User: What surface of adenine phosphoribosyltransferase does this 80-residue minibinder cover?

Target: MPLSELEQHIRCIPDFPKPGILFRDMTPLLHDRFRDTIDAVIALFSVEEWQGIDAIVGVESRGFILAGGLSYALDKGLLVVRKPGKLPPPHHTVSYALEYGQDSLQMSSNFTPQRVLIADDVLATGGTLRATCELCERCGHTVVGTATLINLAGLNDFMWNGLRNRALFTYGD

Starting binder: SKNLGPGERKEFDKKFKAFMKAVKARLKGLYATRKSTAKKQAKAAKGGGAKERKNLRKKMRVVKRIIRALRFYLRDMKKQ

Reply: It covers the target's N-terminus, M1 to L6, a mostly helical stretch from R33 to Q51, and a patch around A73 and D75. The binder's second helix makes most of the contacts, with a few from the first. All structures and binding outcomes here are computed predictions, not measurements.

User: Take the start as the baseline, with every mutation on the binder. Does R65→I improve, impair or maintain binding?

Reply: It likely improves binding, and I65 enters the baseline. On the second helix, R65 rests against target I42. Isoleucine keeps that contact and adds target D39 and A73, while binder R61 picks up target L74. A compact, branched hydrocarbon probably suits this largely nonpolar spot better than a long, charged chain.

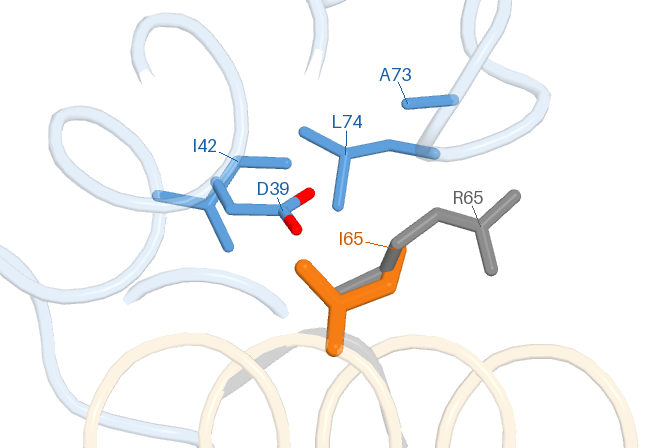
R65→I near target D39, I42, A73 and L74, with the old side chain gray, the new one orange and target residues blue. The close-ups each come from a single predicted structure, whose polar contacts are dashed; only those that persist from model to model count as bonds in the text.

User: How would you categorise R26→L?

Reply: Strongly affinity-reducing in the prediction, so R26 stays. From the first helix, arginine hydrogen-bonds to the backbone of target A43 and F45. With leucine, the binder has no reliable placement. Leucine's side chain cannot donate hydrogen bonds, which suggests that those bonds help anchor the binder.

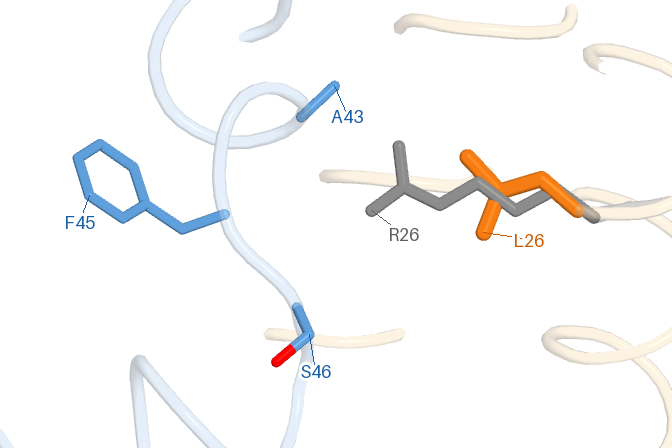
R26→L laid onto the baseline pose, beside target A43, F45 and S46.

User: What's the verdict on G49→T?

Reply: Neutral, with predicted binding about the same, so G49 remains. Neither residue at this loop position makes lasting contact with the target. Elsewhere, binder Q80 loses its hydrogen bond to target S4 at no apparent cost.

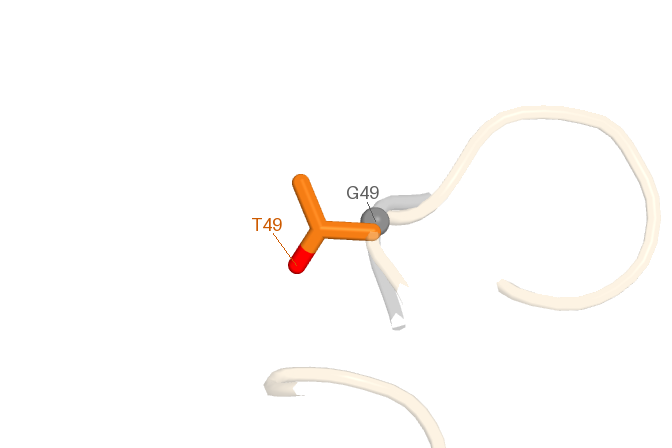
G49→T, with no target residue close enough to draw.

User: Estimate the effect of R61→L with F72→W.

Reply: The pair likely maintains binding and is not kept. Both sit on the second helix. Leucine touches target L74 as arginine does, and tryptophan retains phenylalanine's contacts with target E5 and L6 but not D36. Binder R57 gains a salt bridge to target D75 and binder V62 meets target L74, while binder Y73 leaves target A40. The gains and losses may cancel.

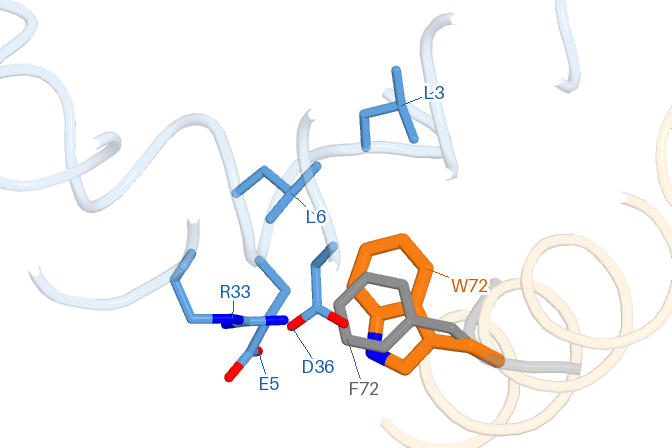
F72→W among target L3, E5, L6, R33 and D36.

User: Is F19→Y affinity-enhancing, reducing or neutral?

Reply: It is modelled as affinity-neutral, and the baseline stands. On the first helix, F19 lies against target P2, whereas tyrosine lies against target M1. Binder F72 also loses touch with target E5. The ring trades one neighbour for another, with no evident benefit from its added hydroxyl.

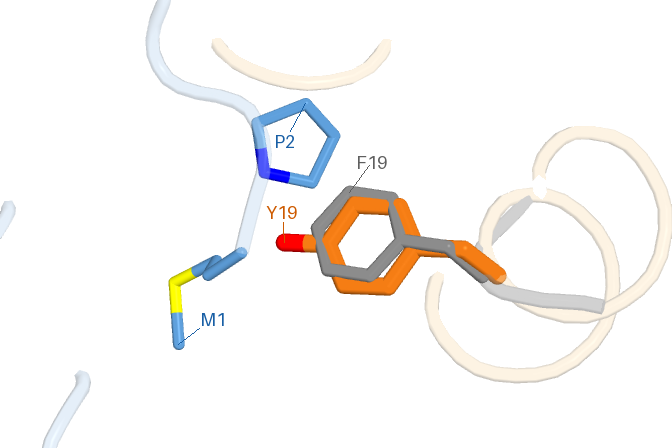
F19→Y beside target M1 and P2.

User: What's the verdict on V63→Y with R68→D?

Reply: Unfavourable, with far weaker predicted binding, so neither is kept. On the baseline's second helix, V63 touches target V47, and R68 forms a salt bridge with target D39 while lying against target R35 despite their like charges. The variant cannot be placed with confidence. Aspartate could repel target D39, and tyrosine could crowd target V47, but this trial cannot separate the two.

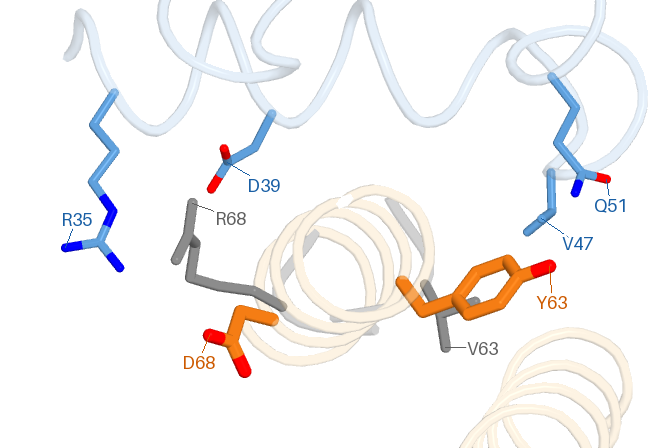
R68→D and V63→Y laid onto the baseline pose, with target R35, D39, V47 and Q51.

User: What would you expect from R26→M with R68→E?

Reply: They likely impair binding severely, and both arginines stay. No dependable bound arrangement emerges. Methionine cannot reproduce R26's hydrogen bonds to the target backbone, and glutamate puts a negative charge where R68 pairs with target D39. Either could be responsible, though the leucine trial shows that replacing R26 alone can be enough.

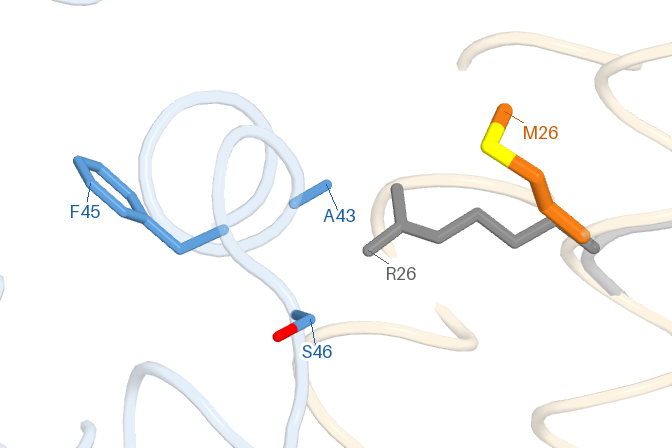
R26→M laid onto the baseline pose, near target A43, F45 and S46.

User: Categorise K58→D with I66→Q.

Reply: Affinity-neutral as computed, so the baseline is unchanged. On the second helix, K58 touches target D75 and hydrogen-bonds to its backbone. Aspartate instead sets a like charge nearby, while binder R61 gains a salt bridge to that same residue. I66 nestles against target I42 and A43; glutamine keeps the A43 contact and hydrogen-bonds to the backbone of target I42 and F45. The new bonds may offset what is lost.

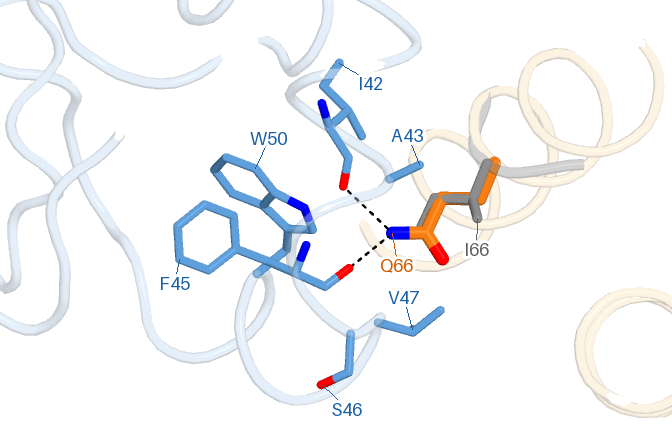
I66→Q with target I42, A43, F45, S46, V47 and W50.

User: And the verdict on F19→A with K58→D?

Reply: Favourable: predicted binding improves, and both join I65 in the baseline. The contacts do not explain why. Alanine gives up the ring's contact with target P2, aspartate swaps lysine's hydrogen bond for a like charge near target D75, and binder Y73 loses target A40. Neither mutation is tested alone, so neither can take the credit.

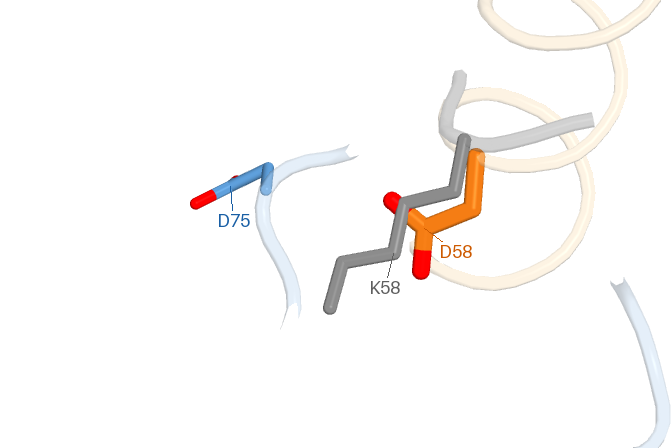
K58→D next to target D75.

User: Does R26→T improve, impair or maintain binding?

Reply: It likely impairs binding greatly and is dropped. Where arginine bonds to the backbone of target A43 and F45, threonine makes no stable contact. Its hydroxyl can donate a hydrogen bond but probably falls short of the target. Taken with leucine, this suggests that the position needs both reach and hydrogen-bond donors.

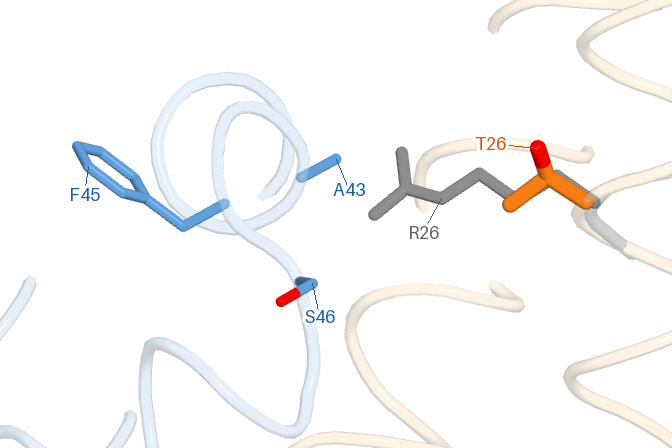
R26→T with target A43, F45 and S46.

User: Which category fits M77→L?

Reply: Affinity-neutral by prediction, so M77 stays. Late in the second helix, neither the baseline's methionine nor leucine engages the target consistently, which may be why the swap matters little. Binder F12 gains a contact with target M1 without a clear benefit.

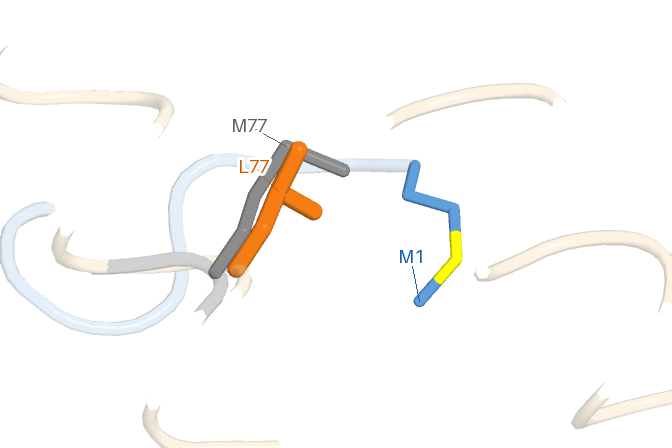
M77→L near target M1.

User: What's your verdict on I66→K?

Reply: Unfavourable, with much weaker binding expected, so I66 stays. Isoleucine fits against target I42 and A43, whereas the lysine variant finds no convincing position. Burying a charge among those nonpolar side chains is probably costly. Glutamine, tolerated earlier alongside K58→D, is polar but uncharged.

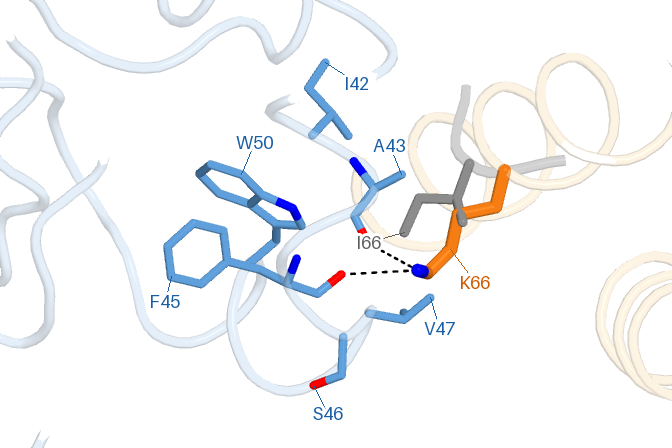
I66→K laid onto the baseline pose, among target I42, A43, F45, V47 and W50.

User: Estimate what L70→F does.

Reply: It likely impairs binding and is not adopted. On the second helix, L70 only grazes target A43. Phenylalanine reaches target M1, and binder Y73 and M77 gain target A40 and P2 respectively. However, binder R26 loses its hydrogen bonds to target A43 and F45. The larger ring may shift the binder, adding packing that fails to repay the lost anchor.

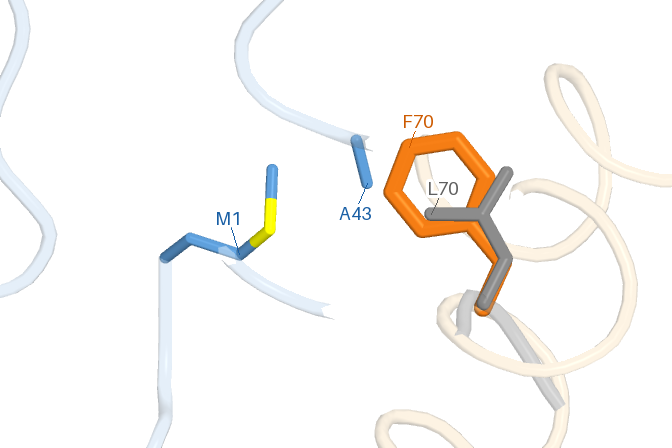
L70→F with target M1 and A43.

User: How would you class K59→E with M77→L?

Reply: As affinity-neutral in the prediction, so neither carries forward. K59, on the second helix, leans on target V47 and Q51. Glutamate keeps the first contact and hydrogen-bonds to the second, so either charge seems acceptable here. Unlike M77, L77 touches target M1, as binder F12 and F16 now do, and binder D76 meets target L3. Extra contacts need not mean a better design.

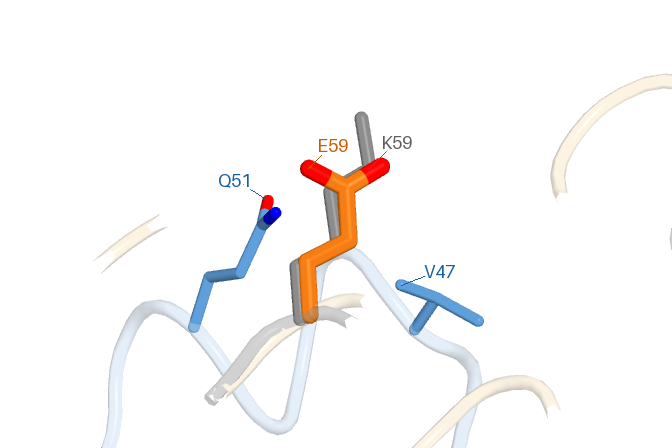
K59→E beside target V47 and Q51.

User: What's the verdict on Y73→E?

Reply: Neutral. Computed binding is about the same, and Y73 remains. This second-helix tyrosine rests on target M1 and L3, while glutamate merely brushes M1. The ring's packing against the target's N-terminus therefore appears dispensable.

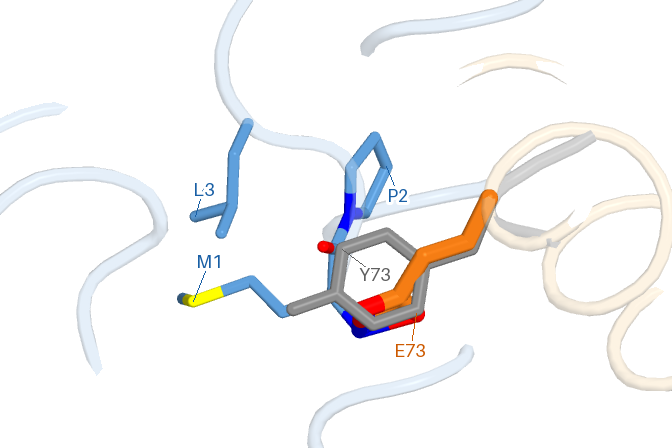
Y73→E near target M1, P2 and L3.

User: Would I66→Y improve, impair or maintain binding?

Reply: It likely impairs binding sharply, so the baseline holds. Isoleucine's contacts with target I42 and A43 give way to an uncertain placement of the whole binder. Tyrosine is uncharged, so bulk is the plausible problem: its rigid ring may not fit a space that accepts isoleucine or glutamine.

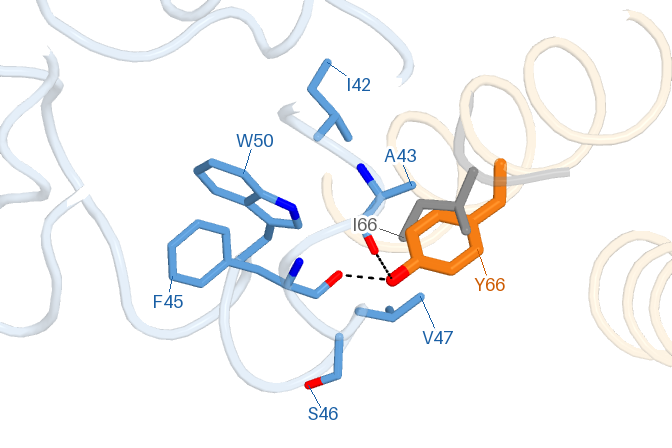
I66→Y laid onto the baseline pose, among target I42, A43, F45, V47 and W50.

User: Categorise K15→E with Y73→E.

Reply: Predicted to be affinity-neutral, and not kept. Position 15, on the first helix, has no persistent target contact with either charge. Here E73 lies against target M1 and L3 as tyrosine does, again suggesting that the site does not require a ring.

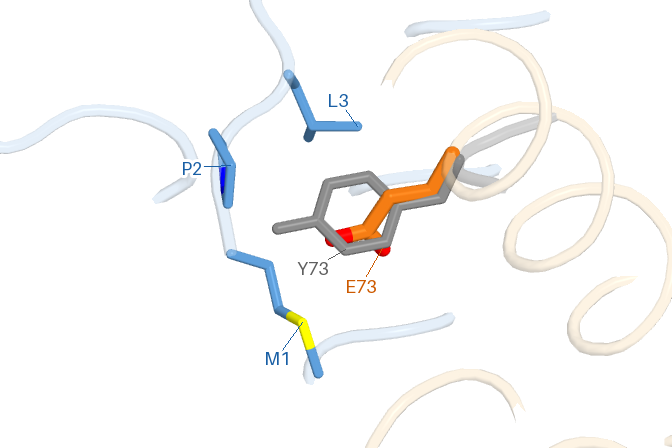
Y73→E with target M1, P2 and L3.

User: Which design is best overall, and what does this target want from a binder?

Reply: The best carries R65→I, F19→A and K58→D. It is predicted to bind far better than the start, with a confidently modelled interface.

Its sequence is: SKNLGPGERKEFDKKFKAAMKAVKARLKGLYATRKSTAKKQAKAAKGGGAKERKNLRDKMRVVKIIIRALRFYLRDMKKQ

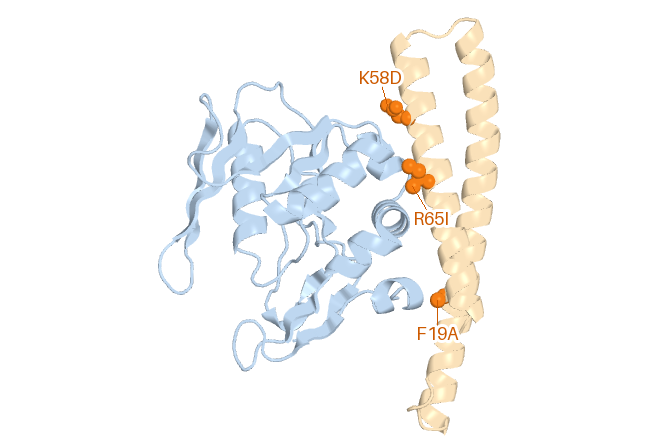
The whole final complex, with the target pale blue, the binder pale orange and side chains that differ from the start as orange spheres.

The predictions favour a compact nonpolar centre on the binder's second helix: V62 and V63 against target V47, I65 against target I42 and A73, and I66 against target I42 and A43. Beside it, they favour arginine at binder position 26, long enough to hydrogen-bond to the backbone of target A43 and F45. Keeping binder R68 paired with target D39 also looks prudent, although its acidic replacements appear only alongside other mutations.

Binder positions 59, 61, 72 and 73 tolerate the replacements tried, and A19 with D58 is favoured as a pair, for unclear reasons. The predictions argue against replacing R26, putting a positive charge or a large ring at position 66, and adding bulk at position 70 that costs R26 its hold on the target backbone.